# Designing a minibinder against a bacterial DUF2591 protein

A binder at this site has to cover hydrophobic side chains while satisfying the charged groups beside them. The target, a bacterial DUF2591 domain-containing protein, offers a greasy helical surface (P102, L105, W111, F114), an aromatic patch (Y53, W67, F94) and several acids (E51, D52, E100). All structures and binding effects described here come from computation, with no measurement behind them.

Target sequence: MQNILVQTTKFPHVPEGDLERNNGSPGSAFAIWLSQKLSAMGLSCDEVCQEDYGWGFWIKSKEHTIWICVSYAADEDEDGKAISKPDSEPADWFVSVNFEDPMLLLKPWQWGRFKTGGEEQRRIASLLLDALQAEPEITVVRIE

Starting minibinder, 68 residues: NLIYEIVRAILEILYPRLPGEEFENAAYNLFILFFGRKRARRFFVFETRRTGRRFDFDYLLGRFFYRR

The predicted pose of the binder on its target:
């Protein structure tokens, strides 16, 4: 359950503010909303930040760091360029949940943490899915 | 490609030691370690979208390094 595809009109996918940043991506409203929902469920959510492919935040839980990100799934033409859609149309979004600790690979005596980190990733993904499914304007299309 | 071969060799070491989802998490983190968070995250988010494939590291390495 690393990647959830949703469809919604709730969040803008062509907001000028998000797109004005250097190689900016849409999704600030979605990421902020999601971090607030997960914080209300008791998770320790860090400040939302922009990436070139989406908007995300860290969750620190036990000894694990979990990366949450929302990414607008733009339709692409034959050249791989995004096809513009108005905000009034439902937009597709990937919501990803990932255990991130690349330095763990250099610590073979701690590789049991890939299991416990994976368990925490699944727990957080379940809470995230609950938050998405509770929202009437959001349709969960696929869980990958 | 030297980096391709190094990453593949590490994946081959990891695969028999980590079952199922543990291997997938380790492979994801290996891509972060070698290529950085932005490139690895972007690849894994959108590659899953386009193919729907399970983790097949021979397939993923071919797509990542050669794309076409």
């Amino acid at each position: 359950m690393q990647n959830i595809l949703v469809q919604t009109t709730k969040f803008p996918h062509v907001p000028e503010g998000d797109l004005e940043r250097n190689n900016g991506s849409p999704g600030s409203a979605f990421a902020i909303w999601l971090s607030q929902k997960l914080s209300a469920m008791g998770l320790s959510c860090d400040e939302v930040c922009q990436e070139d492919y989406g908007w995300g935040f860290w969750i620190k839980s036990k000894e694990h760091t979990i990366w949450i990100c929302v990414s607008y799934a733009a339709d692409e033409d034959e050249d791989g360029k995004a096809i513009s859609k108005p905000d009034s149309e439902p937009a597709d979004w990937f919501v990803s949940v990932n255990f991130e600790d690349p330095m763990l690979l250099l610590k073979p005596w701690q590789w049991g943490r890939f299991k416990t980190g994976g368990e925490e990733q699944r727990r957080i993904a379940s809470l995230l899915l609950d938050a998405l499914q509770a929202e009437p304007e959001i349709t969960v299309v696929r869980i990958e | 490609n030297l980096i391709y071969e190094i990453v593949r060799a590490i994946l081959e070491i990891l695969y028999p030691r980590l079952p199922g989802e543990e291997f997938e998490n380790a492979a994801y983190n290996l891509f972060i370690l070698f290529f950085g968070r932005k490139r690895a995250r972007r690849f894994f988010v959108f590659e899953t979208r386009r193919t729907g494939r399970r983790f097949d590291f021979d397939y993923l390495l071919g797509r990542f390094f050669y794309r076409r």

The binder's second helix lies against the target's helical surface and the loop around E100, and its third helix reaches the aromatic patch. Each mutant is made from, and compared with, the working design, meaning the best design up to that point.

## The aromatic patch and the second helix

The F46N mutant's predicted grip on the target is about the same as before. Binder F46, in the third helix, rests against target Y53 and F94. Asparagine finds no lasting partner there, and binder V45 also loses touch with target F94. The contacts do not explain why this costs so little, but the ring appears dispensable in this setting. The substitution is not kept.

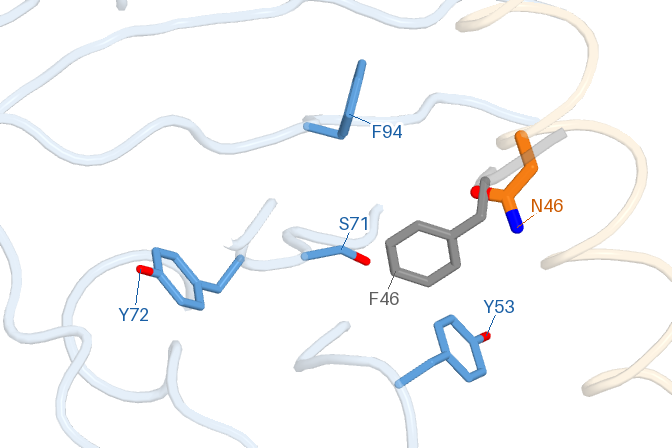
F46N near target Y53, S71, Y72 and F94, with the old side chain in gray, the new one in orange and target residues in blue. Only one of the repeated predictions is pictured each time, with dashes for its possible hydrogen bonds; the description keeps to bonds found in a majority of the models.

Against the target, the N29Q/L30F form is predicted to perform worse than the starting design, which stays in place. Binder N29, in the second helix, hydrogen-bonds to the backbone of target F99 and D101. The longer glutamine keeps those bonds but trades contact with target P102 for L105 and F114. Binder L30 sits against target L105, which phenylalanine only grazes. Both larger side chains may fit less snugly, though their effects cannot be separated.

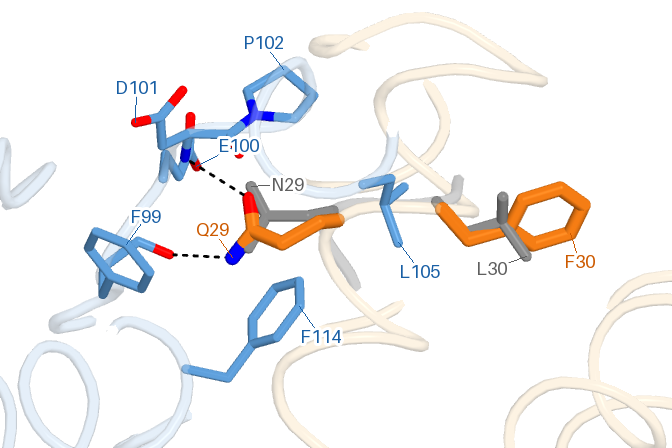
N29Q/L30F beside the target's F99 to P102 stretch, L105 and F114.

Carrying E22Y/Y28N, the binder is predicted to bind far worse, and the pair is dropped. Both positions are in the second helix. Tyrosine at 22 touches target F114 and K115, as the glutamate did. Binder Y28 lies against target N98 and E100 and hydrogen-bonds to E100, whereas asparagine manages only a hydrogen bond to N98. Binder R41 also loses its salt bridge to target E51. Removing the ring at 28 is the more visible loss, but either substitution could be responsible.

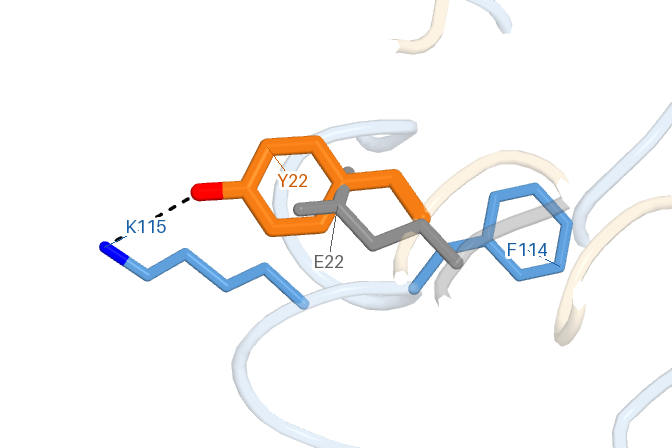
E22Y, from the E22Y/Y28N mutant, next to target F114 and K115.

## The target's N-terminus and the charged rim

Predicted binding by the N25D/R42K mutant surpasses that of the starting design. In the second helix, binder N25 only brushes target Q2, F114, G118 and Q121, while aspartate hydrogen-bonds to the backbone of target M1. Binder Y28 gains contact with M1 as well. In the third helix, lysine at 42 keeps the arginine's contact with target Y53 and adds a salt bridge to target D52. Either new polar interaction could account for the gain. This mutant becomes the working design.

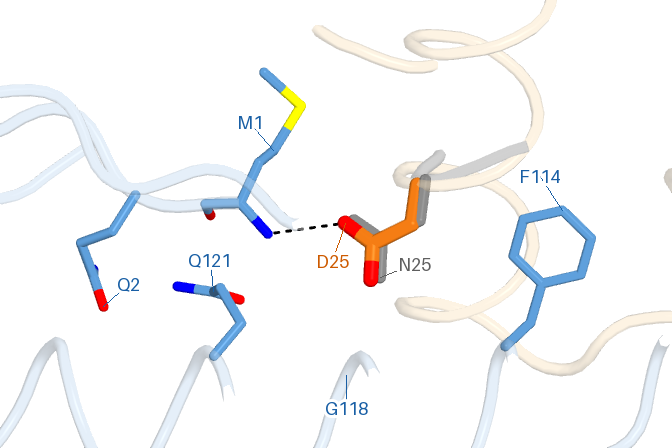
N25D, from the N25D/R42K mutant, among target M1, Q2, F114, G118 and Q121.

The R50N/R54K mutant's computed grip is essentially no tighter or looser than the working design's. Neither of these binder loop positions holds a consistent contact with the target, before or after the change, which fits the lack of effect. The working design keeps both arginines.

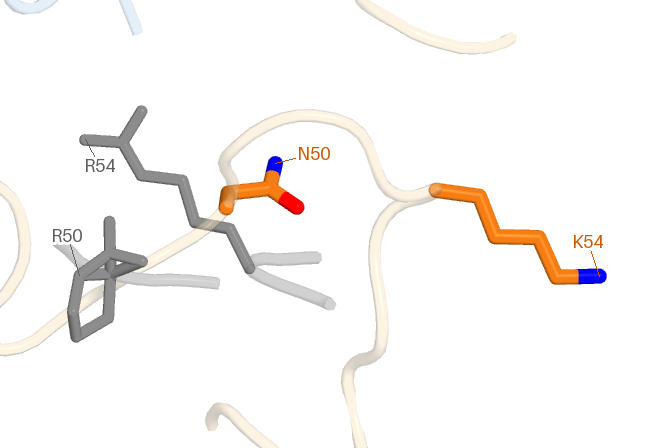
R50N/R54K, with the old binder laid onto the new pose and no target residue close enough to draw.

The K42L form performs worse than the working design in the prediction. Leucine still leans on target Y53 but cannot form the lysine's salt bridge to target D52, and binder F46 slips away from target F94. A purely hydrophobic side chain seems to be insufficient here. Lysine, which offers both a hydrocarbon stem for the ring and a positive tip for the nearby acid, is retained.

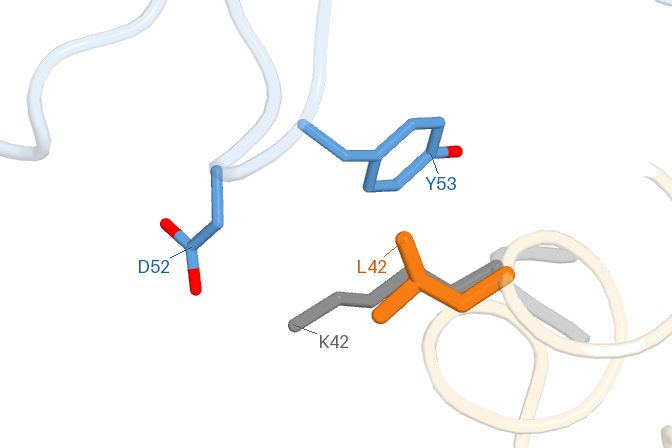
K42L beside target D52 and Y53.

With E22Q, the binder is expected to bind much like the working design. Glutamine has nearly the shape of glutamate and touches the same target residues, F114 and K115. The negative charge at binder position 22 therefore seems to matter little, despite the neighboring lysine. E22 stays.

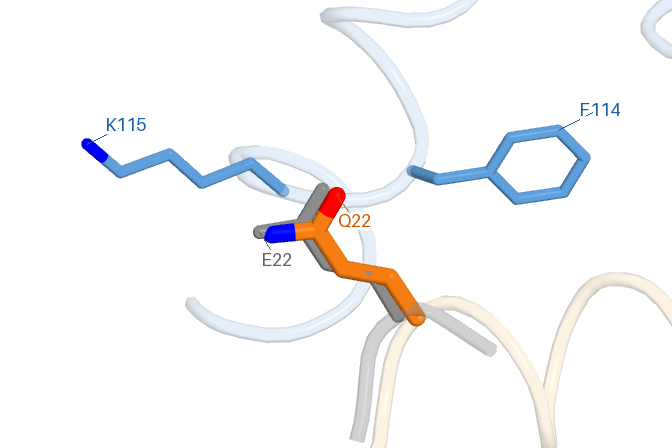
E22Q against target F114 and K115.

Modelled binding by the D25T/A26N mutant trails that of the working design, so it is set aside. Threonine at 25 gives up the hydrogen bond to target M1 and touches target F99. Binder A26 fits against target F114, which the larger, polar asparagine hardly contacts. Binder L14, E22 and Y28 lose contact with target L105, F114 and M1 respectively, and a new salt bridge from binder R49 to target E144 does not compensate. The second helix may be sitting less closely, through either substitution.

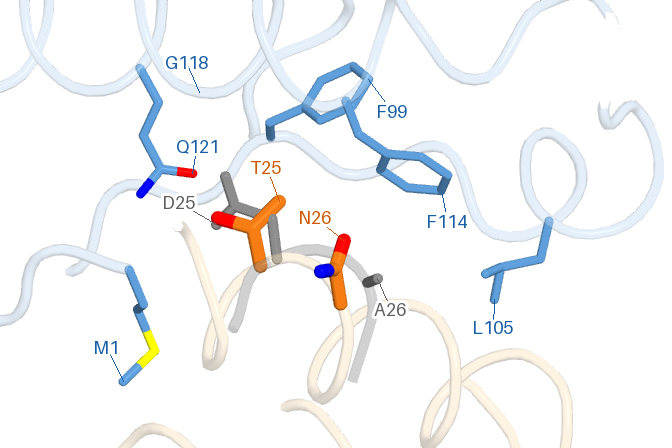
D25T/A26N with target M1, F99, L105, F114, G118 and Q121.

The D25Y mutant's predicted hold on the target is about as firm as before. Tyrosine abandons target M1, lies against target F114 and G118, and hydrogen-bonds to target R122. Binder R17 and L18 also reach target W111. These contacts plausibly offset the lost bond, so position 25 appears to have more than one workable arrangement. The working design keeps D25.

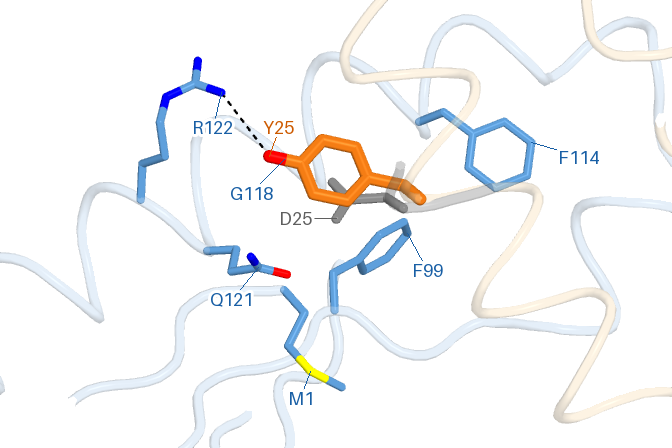
D25Y with target M1, F99, F114, G118, Q121 and R122.

The K38E form performs on a par with the working design in the prediction. Binder K38 touches target D52 without forming a salt bridge. Glutamate keeps the contact while bringing like charges together, and binder R37 gains contact with target P102. The expected repulsion has no clear cost, perhaps because water screens it. The substitution is not adopted.

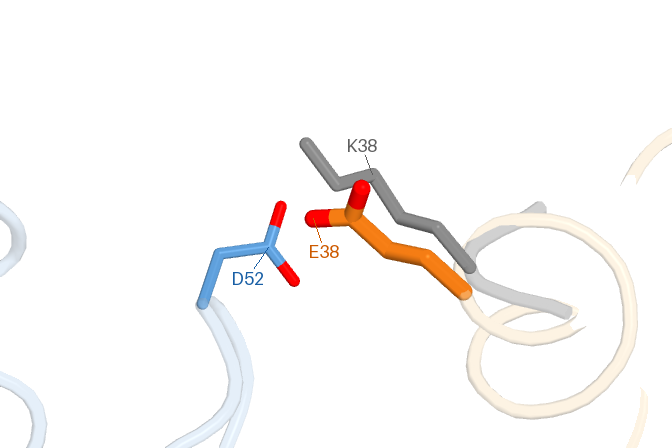
K38E next to target D52.

## The target's strands and the E100 loop

Carrying V45T, the binder is predicted to bind better than the working design. Binder V45, in the third helix, makes a backbone hydrogen bond to target N3 and rests on target F94, and threonine does the same. The contacts therefore do not explain the gain. Threonine keeps valine's branched shape but replaces a methyl with a hydroxyl, which may suit a partly polar setting. V45T joins N25D/R42K in the working design.

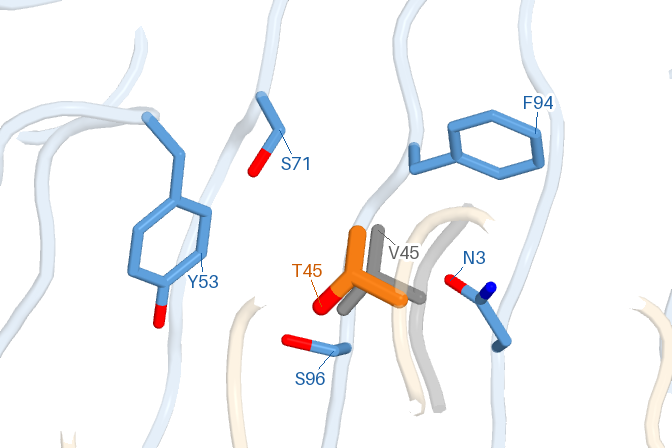
V45T among target N3, Y53, S71, F94 and S96.

Predicted binding by the I32T mutant falls far behind that of the new working design. Binder I32, in the second helix, covers target E100 and P102, but the smaller threonine reaches only P102. The neighbors rearrange too: binder R41 loses its salt bridge to target E51 and its contact with target W67, while binder R37 takes over E51. Isoleucine's hydrophobic bulk probably both covers the loop and helps position these arginines. It is kept.

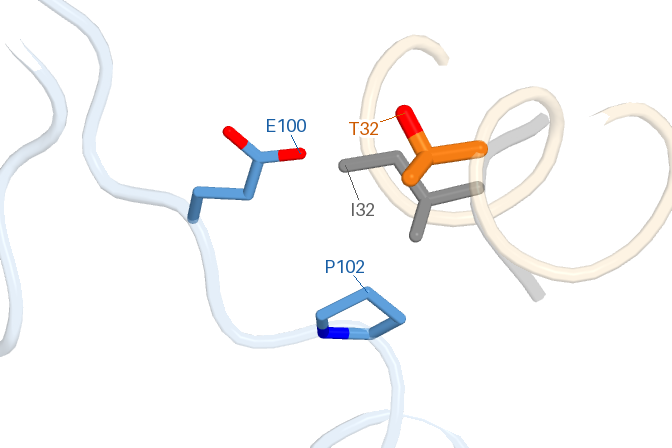
I32T against target E100 and P102.

The E22W/Y28R mutant's computed grip is far looser than the working design's, and it is discarded. Tryptophan at 22 touches target K115 but no longer F114. Arginine at 28 hydrogen-bonds to target N98 and Q121, giving up the tyrosine's bond to E100 and its close fit against M1, N98 and E100. Binder F55 also leaves target M1. As with E22Y/Y28N, new hydrogen bonds may be a poor exchange for the tyrosine. However, both mutants also put an aromatic ring at 22, so the cause remains unresolved.

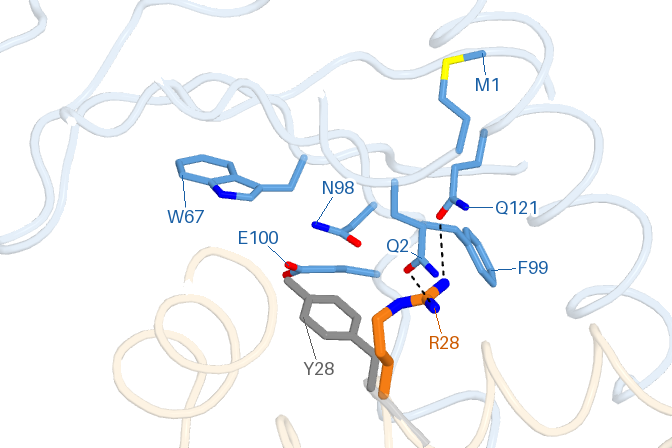
Y28R, from the E22W/Y28R mutant, with target M1, N98, E100 and Q121 among its neighbors.

## The target's helical surface

The A26T form is predicted to perform worse than the working design. Where binder A26 nestles against target F114, threonine makes only glancing contact with F114 and L105. Binder L14 loses target L105 and W111, and binder L18 loses target F114, despite a few new contacts elsewhere. Together with D25T/A26N, this suggests that a larger polar side chain at 26 disturbs the fit of the surrounding hydrophobic surfaces. Alanine stays.

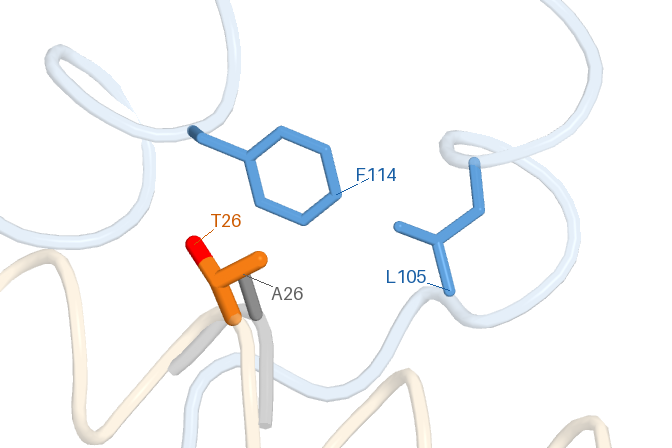
A26T beside target L105 and F114.

With L18M/R49P, the binder is expected to bind far worse, and neither substitution is kept. Both lie in binder loops. Methionine at 18 keeps the leucine's contact with target F114 and adds W111, while proline at 49 loses the arginine's contact with target M1. Binder R41 is also stripped of its salt bridges to target E51 and E100 and its contact with W67. Proline's rigid backbone might shift the adjoining third helix, although neither substitution is tested alone.

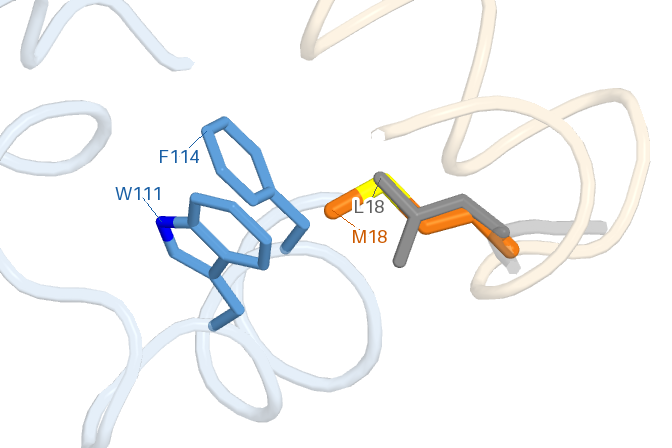
L18M, from the L18M/R49P mutant, near target W111 and F114.

Modelled binding by the E21D mutant resembles that of the working design. Binder E21, in the second helix, lies along target R122 and forms a salt bridge with it. The shorter aspartate loses the side-by-side contact but keeps the bridge, suggesting that either acid has enough reach. The working design is unchanged.

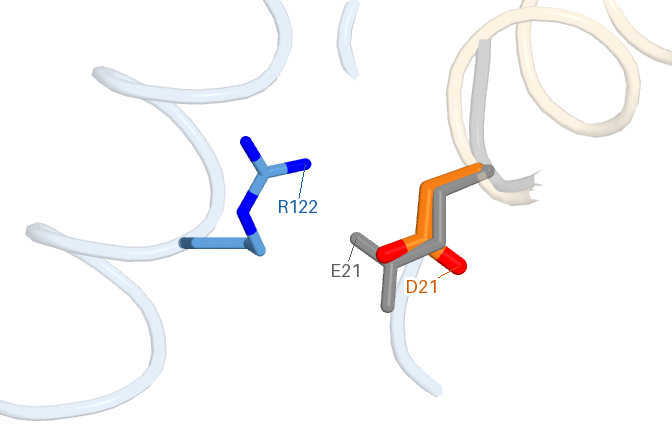
E21D facing target R122.

## What the target wants from a binder

The best design overall is N25D/R42K/V45T. It is predicted to bind far better than the starting design, and its interface is modelled with confidence.

Final sequence: NLIYEIVRAILEILYPRLPGEEFEDAAYNLFILFFGRKRARKFFTFETRRTGRRFDFDYLLGRFFYRR

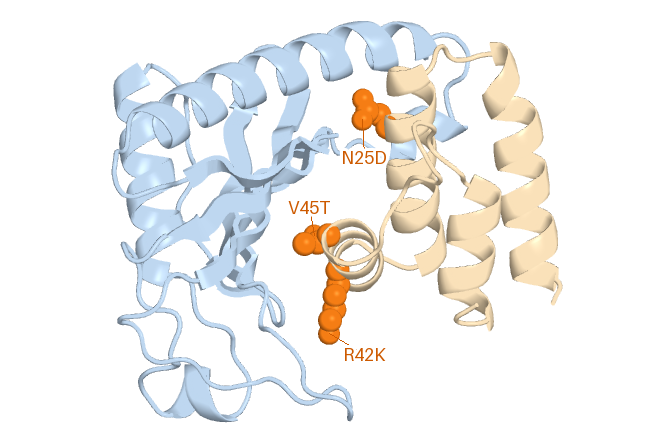
The final complex, with the target in pale blue, the binder in pale orange and side chains that differ from the start as orange spheres.

Along the binder's second helix, the predictions favor a close fit. The clearest preferences are a bulky hydrophobic isoleucine at 32, over target E100 and P102, and a small alanine at 26, against target F114. Binder Y28, N29 and L30 also look worth keeping, for their contacts with the target's E100 loop and L105, although that evidence comes from paired substitutions.

In the third helix, the predictions favor threonine over valine at 45, and lysine over leucine at 42, even though the lysine's salt bridge to target D52 does not persist in the final model. Binder R41, paired with target E51 and E100, is never substituted, but it loses E51 in several of the mutants with the weakest predicted binding.

There is more freedom at binder positions 21 (either acid), 22 (glutamate or glutamine), 25 (aspartate or tyrosine), 38, 46, 50 and 54. The predictions argue against threonine at 26 or 32, removing the charge at 42, replacing Y28 while placing an aromatic at 22, and combining methionine at 18 with proline at 49.